Substitutions in a minibinder against a DUF4280 protein

The target is a DUF4280 domain-containing protein from Flavobacteriales.

Target sequence: MSQHITDTTQLKCDKGTSPTPLTVTSQSFMSIDGKLQATEEDKQLNTNIKPFGMCSVLRSSCTPAPIKWDNTSDFKIEDKKELLDSSTCQCSVGGQISVVKSAQNFVEE

Starting binder sequence: SSPVLQRAHQHKARIDEIQKKAPNVSAGDIKILENILADLQEMEKKHPKYARGARDLINTLKLILRALKRGRPLEITMNEPHD

Computed backbone of the complex, before any changes:
Amino acid sequence: MSQHITDTTQLKCDKGTSPTPLTVTSQSFMSIDGKLQATEEDKQLNTNIKPFGMCSVLRSSCTPAPIKWDNTSDFKIEDKKELLDSSTCQCSVGGQISVVKSAQNFVEE
Amino acid sequence: SSPVLQRAHQHKARIDEIQKKAPNVSAGDIKILENILADLQEMEKKHPKYARGARDLINTLKLILRALKRGRPLEITMNEPHD
Repeated sequence: MSQHITDTTQLKCDKGTSPTPLTVTSQSFMSIDGKLQATEEDKQLNTNIKPFGMCSVLRSSCTPAPIKWDNTSDFKIEDKKELLDSSTCQCSVGGQISVVKSAQNFVEE
Repeated sequence: SSPVLQRAHQHKARIDEIQKKAPNVSAGDIKILENILADLQEMEKKHPKYARGARDLINTLKLILRALKRGRPLEITMNEPHD
């Protein structure tokens, strides 16, 4: 079961060396646990999606080039599809950006 | 503000009040939220050009209902709806 993701959710790139946190700017209406819900428009370089360290395709510092978020929710806020922990974003350099899922959400009591 | 937006504000306040009862939200409270959802959907259908706020509430309330029915401890909060 996929979970909705928010501001500060850790992202990774399969061609990068380090995860980085997502920054949400696309909407200010709805929050989960005090953090803004991410949408498909949270895909701008350095604003929303930050470098993932070194890039094995570029063989240098990551310069994310997000195209679009895929596998998004049918739920929308401000007419933008919400993101899930199963959502991915293709980078035009060649990497795939995805969510680092936390095991804590499935083990807490 | 429009009567549609004013009614959306009233619904938002009621949803917030019920969520504060978590984890002690009753089946009756769930029914109230379902009735609110139906009203919001009717408002959207009848008044589509004034329905931005209602749409955002509808989508968010669906997530709230899902979380409450599953017993999830997630806190879903909203700002005021606006057109």

All structures and binding outcomes described here are computed predictions, not measurements.

Problem. Does p.Leu57Phe, in helix 3 of the starting binder, leave affinity intact?

Solution. No, predicted affinity drops, so the start remains the parent sequence, the best design so far. Leu57 rests against target Phe29, whereas the bulkier phenylalanine only grazes it. New contacts form elsewhere, but binder Arg55 loses its salt bridge to target Asp79, suggesting that the ring shifts the helix.

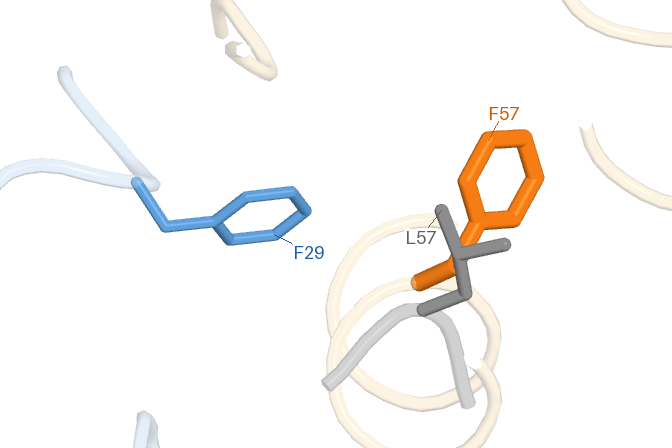
Position 57 in p.Leu57Phe beside target Phe29, with the old side chain gray, the new one orange and the target blue. The close-ups each come from a single predicted structure, whose polar contacts are dashed; the text goes by what most predictions agree on, which may be fewer bonds.

Problem. After p.Thr77Val, in the binder's strand, how well does it bind?

Solution. Far less well, by prediction. Thr77 forms a backbone hydrogen bond with target Ser31, and the mutant cannot be placed reliably on the target. Valine is similar in shape, so the missing hydroxyl may be responsible.

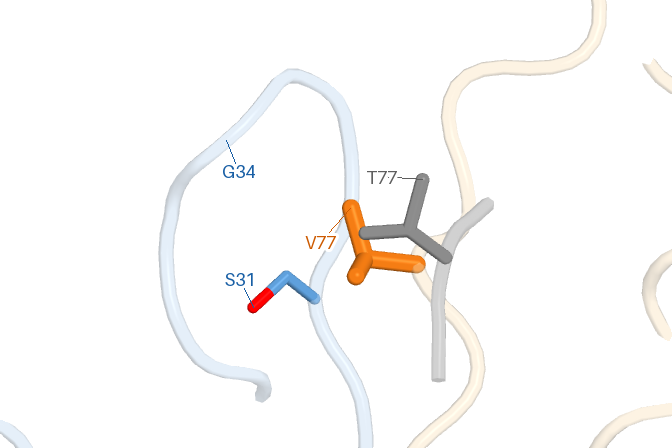
The p.Thr77Val mutant overlaid on the parent's pose, with target Ser31 and Gly34.

Problem. Would p.Glu75Tyr + p.Asn79Tyr, in the loops flanking that strand, compromise the binder's hold?

Solution. Yes, the predicted hold is far weaker. In the parent sequence, Glu75 hydrogen-bonds to target Asp33, and Asn79 to the backbone of target Ser28 and Phe29. The mutant yields no trustworthy model of the complex, and neither tyrosine can be blamed alone.

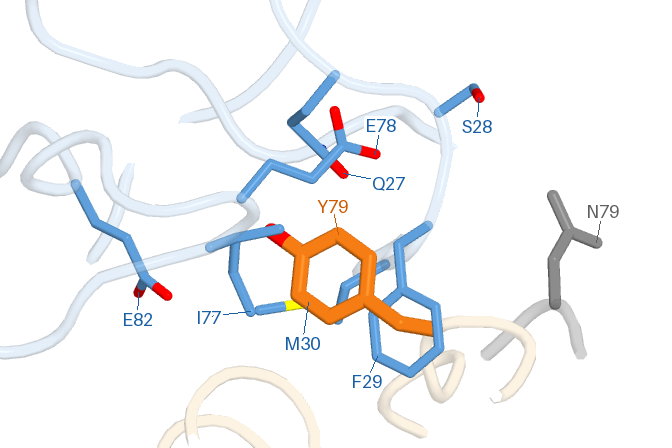
The p.Asn79Tyr substitution overlaid on the parent's pose, with target residues including Ser28 and Phe29.

Problem. Does p.Glu75Arg help or hurt?

Solution. It helps predicted binding and enters the parent sequence. Glu75 puts a negative charge near target Asp33. Arginine keeps the backbone bond, forms a salt bridge with Asp33 and lies against target Phe106. Binder Arg72 and Pro73 also gain contacts with target Asn105 and Phe106, respectively, so the benefit in this setting may involve the whole loop.

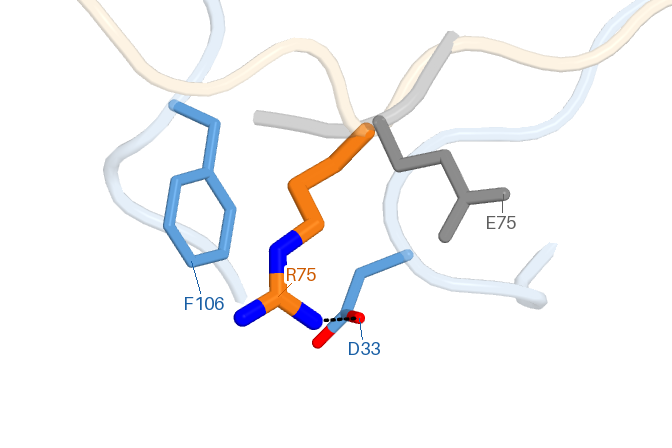
The p.Glu75Arg substitution with target Asp33 and Phe106.

Problem. Should I expect p.Leu57Met to boost binding?

Solution. No, expect about the same affinity, and the parent sequence stands. Methionine only brushes target Phe29. Binder Thr60 and Leu63 gain packing on target Met30, but binder Arg75 loses its salt bridge, so gains and losses may cancel.

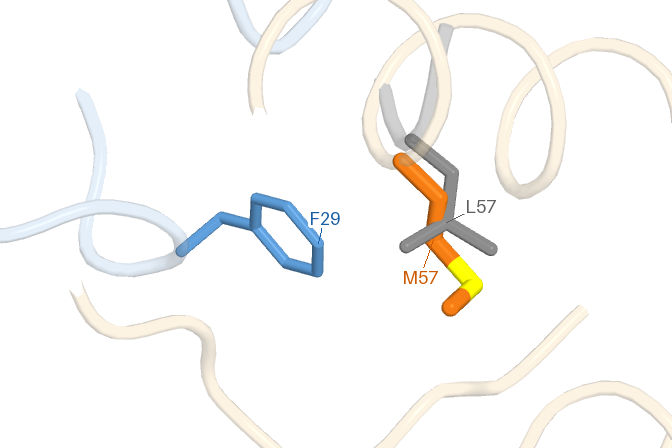
The p.Leu57Met substitution with target Phe29.

Problem. Does p.Leu57Met + p.Ala67Gln, both in helix 3, leave affinity intact?

Solution. Predicted affinity actually increases, and both substitutions are kept. Met57 now packs against target Phe29, as leucine does. Ala67 scarcely reaches target Phe106, whereas the longer, polar glutamine meets target Val107 and hydrogen-bonds to the backbone of target Glu108. Since p.Leu57Met alone changes little, glutamine seems to contribute here, possibly in concert with methionine.

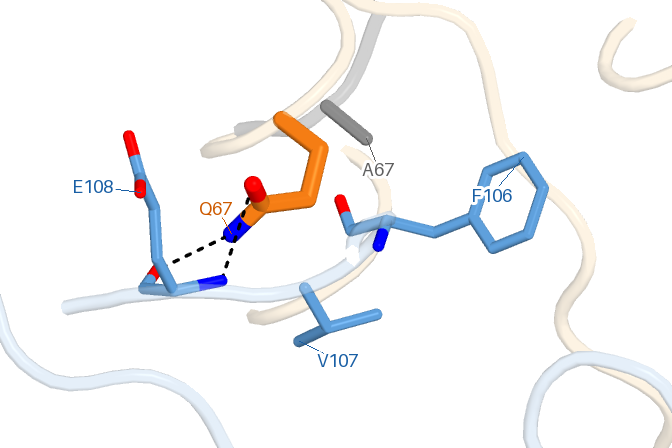
The p.Ala67Gln substitution with target Phe106, Val107 and Glu108.

Problem. After p.Asp56Glu + p.Leu63Val, in the same helix, how well does the binder bind?

Solution. Less well, the prediction says, so the pair is dropped. Glu56 keeps aspartate's contacts with target Phe29 and Glu78 and adds Ile77. The shorter Val63 keeps target Phe75 but trades His4 and Val107 for Met30. Binder Asn59 also loses its hydrogen bond to the backbone of target Lys76. Either substitution could cause the decline.

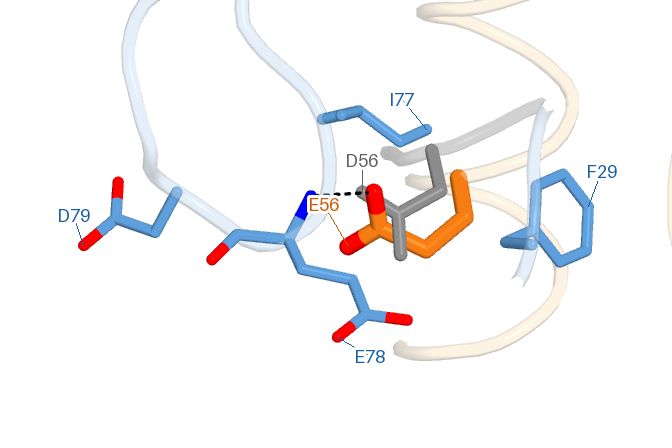
The p.Asp56Glu substitution with target Phe29, Ile77, Glu78 and Asp79.

Problem. Would p.Gly53Leu, also in helix 3, compromise the hold?

Solution. Unlikely; the modelled hold stays about the same, and glycine is retained. Gly53 has no consistent contact with the target, and leucine only skims target Phe29, probably burying too little surface to matter.

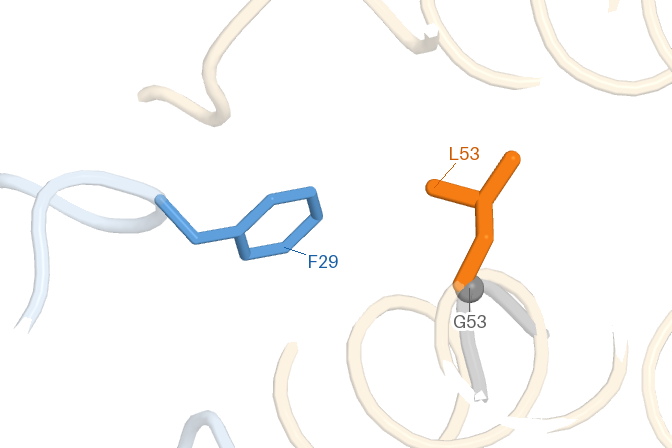
The p.Gly53Leu substitution with target Phe29.

Problem. Does p.Leu74Ala, in the loop before the strand, help or hurt?

Solution. It is predicted to help, and joins the parent sequence. Both side chains make only glancing contact with target Phe106 and Val107, and alanine also grazes target Ile32. These contacts do not explain the gain.

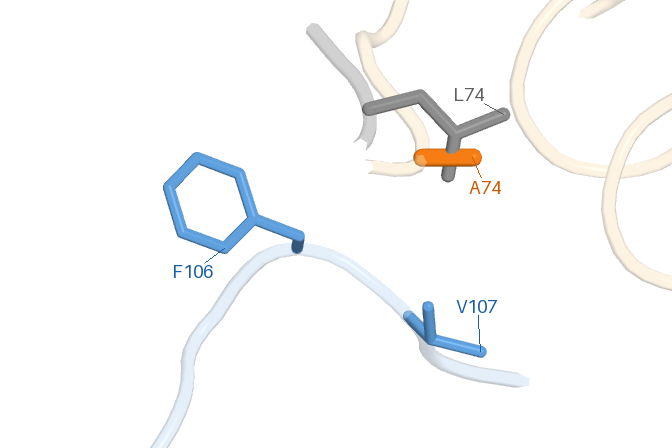
The p.Leu74Ala substitution with target Phe106 and Val107.

Problem. Should I expect p.Pro73Leu + p.Met78Val to boost binding?

Solution. No, expect a decline, and neither is kept. Loop position 73 still touches target Phe106, and strand position 78 keeps target Phe29 while adding Met30. Packing on Phe29 is gained by binder Met57 and lost by binder Asn79. Losing proline's rigidity might matter, but the contacts give no clear cause.

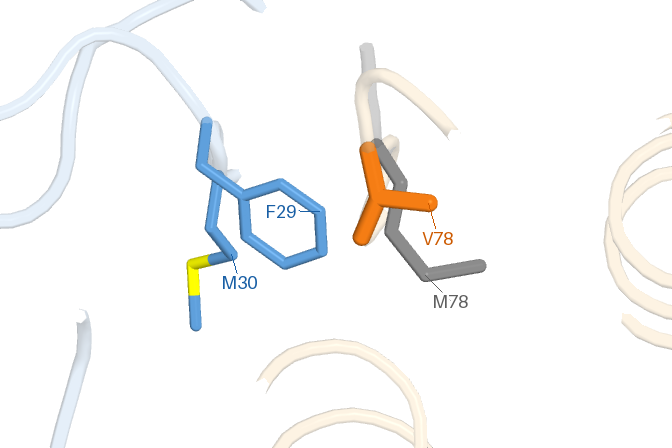
The p.Met78Val substitution with target Phe29 and Met30.

Problem. Does p.Gln67Ile + p.Arg75Asn leave affinity intact?

Solution. Yes, predicted affinity is essentially intact, and the parent sequence stands. Ile67 keeps target Val107 but cannot make glutamine's hydrogen bond to target Glu108. Asn75 gives up the salt bridge while keeping the backbone bond to target Asp33 and contact with target Phe106. The lost polar links appear dispensable here.

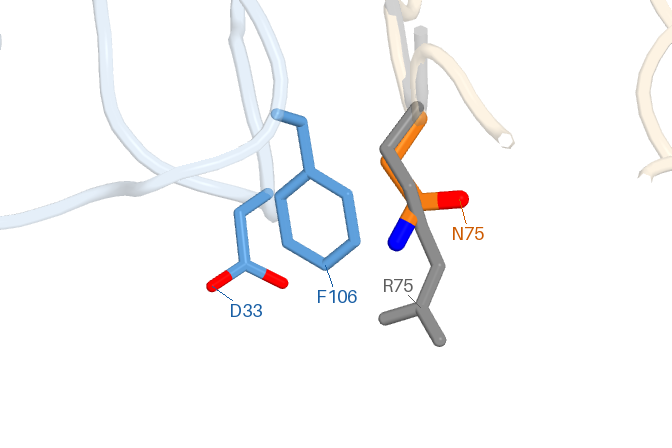
The p.Arg75Asn substitution with target Asp33 and Phe106.

Problem. After p.Gln67Ala + p.Arg75Lys, how well does the binder bind?

Solution. About as well as before, by prediction, so neither is adopted. Ala67 loses target Val107 and Glu108, while Lys75 keeps arginine's contacts except the salt bridge. New packing of binder Arg66 on target Phe75 may compensate.

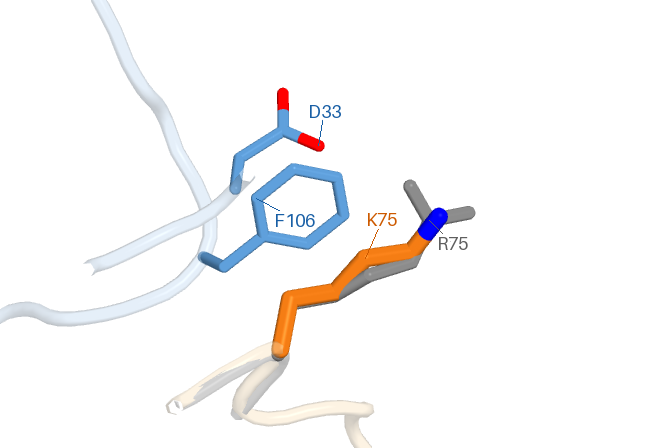
The p.Arg75Lys substitution with target Asp33 and Phe106.

Problem. Would the reversion p.Arg75Glu compromise the hold?

Solution. Unlikely; the computed hold is about the same, and arginine stays. The salt bridge to target Asp33 goes, but the backbone bond remains, and glutamate now rests on target Phe106. Charge here seems to matter less than at the start, perhaps because the intervening substitutions help seat the loop.

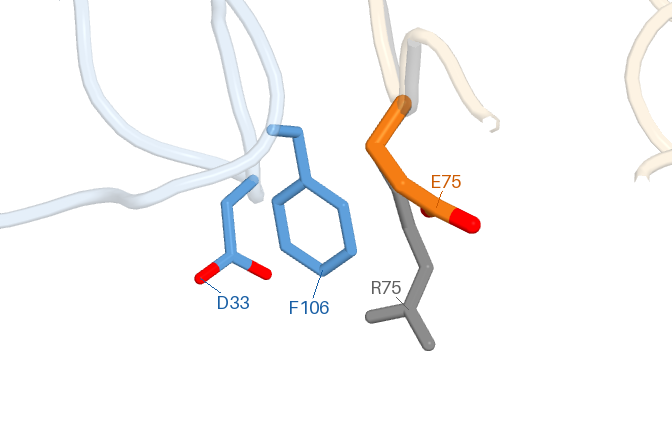
The p.Arg75Glu substitution with target Asp33 and Phe106.

Problem. Does p.Arg70Lys, in helix 3, help or hurt?

Solution. Neither, according to the prediction, and Arg70 remains. Arginine lightly touches target Met1 and Glu108, and lysine only Glu108. Keeping the charge at such a peripheral position presumably disturbs little.

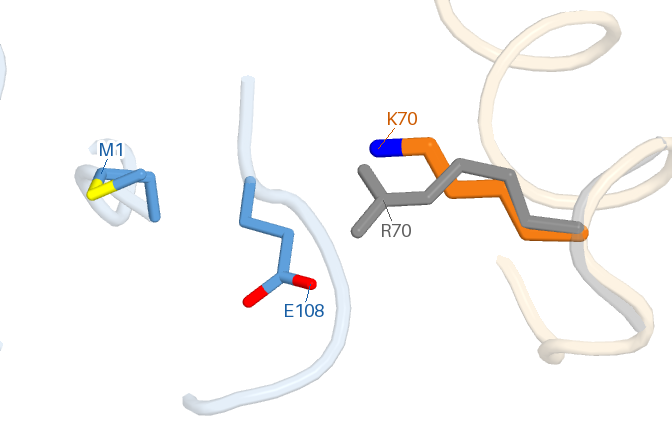
The p.Arg70Lys substitution with target Met1 and Glu108.

Problem. Should I expect p.Gln67Val to boost binding?

Solution. No, expect little change, and glutamine stays. Valine's nonpolar side chain still meets target Val107. The hydrogen bond to target Glu108 disappears, as does that from binder Arg72 to target Phe106, suggesting that neither is essential.

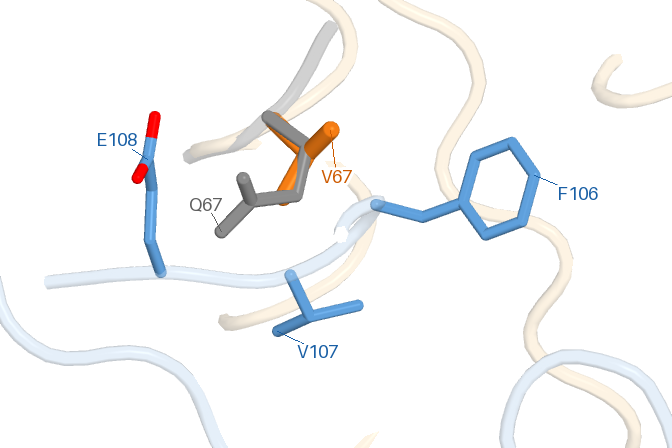
The p.Gln67Val substitution with target Phe106, Val107 and Glu108.

Problem. Does p.Ala74Leu + p.Arg75Leu leave affinity intact?

Solution. No, predicted affinity drops sharply, and the mutant is set aside. Leu74, like alanine, hardly touches the target. Leu75 keeps the backbone bond and packing at target Asp33 and the contact with Phe106, but loses the salt bridge, a loss other mutants tolerate. Undoing the favorable Ala74 and placing a nonpolar group against aspartate may both contribute.

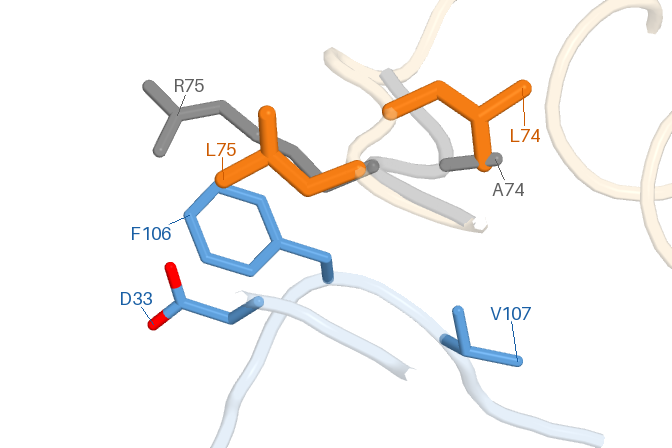
The p.Ala74Leu + p.Arg75Leu mutant with target Asp33, Phe106 and Val107.

The best design overall carries p.Leu57Met + p.Ala67Gln + p.Leu74Ala + p.Glu75Arg and is predicted to bind far better than the start.

Final binder sequence: SSPVLQRAHQHKARIDEIQKKAPNVSAGDIKILENILADLQEMEKKHPKYARGARDMINTLKLILRQLKRGRPARITMNEPHD

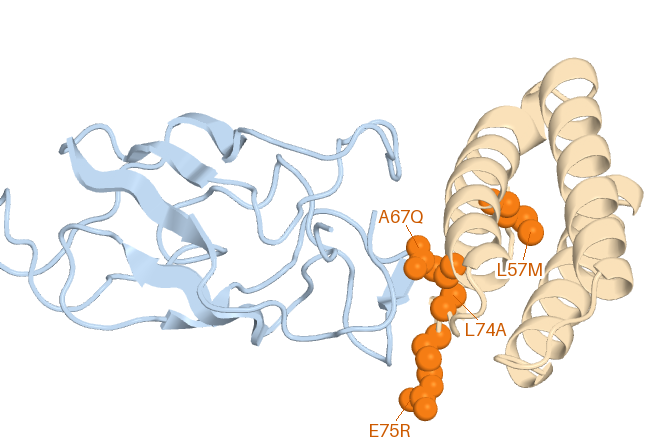
The final complex, with the target pale blue, the binder pale orange and side chains that differ from the start as orange spheres.

The predictions favor a binder whose positions 75, 77 and 79 pair backbone to backbone with target Asp33, Ser31 and Phe29, while nonpolar binder Ile76 and Met78 cover target Met30, Val107 and Phe29. Threonine is preferred to valine at 77, and asparagine at 79 adds a hydrogen bond to target Ser28. From helix 3, binder Asp56 and Asn59 bond to the backbone of target Glu78 and Lys76, and binder Leu63 reaches target His4, Phe75 and Val107.

In the binder loop beside target Phe106, the predictions favor a small residue at 74 and arginine at 75, although lysine, asparagine and glutamate are tolerated there in the improved design. Binder position 57 suits leucine or methionine, and 67 accepts glutamine or several nonpolar side chains. The substitutions to avoid are phenylalanine at 57, valine at 77 and, judged only as pairs, Tyr75 with Tyr79, Glu56 with Val63, Leu73 with Val78, and Leu74 with Leu75.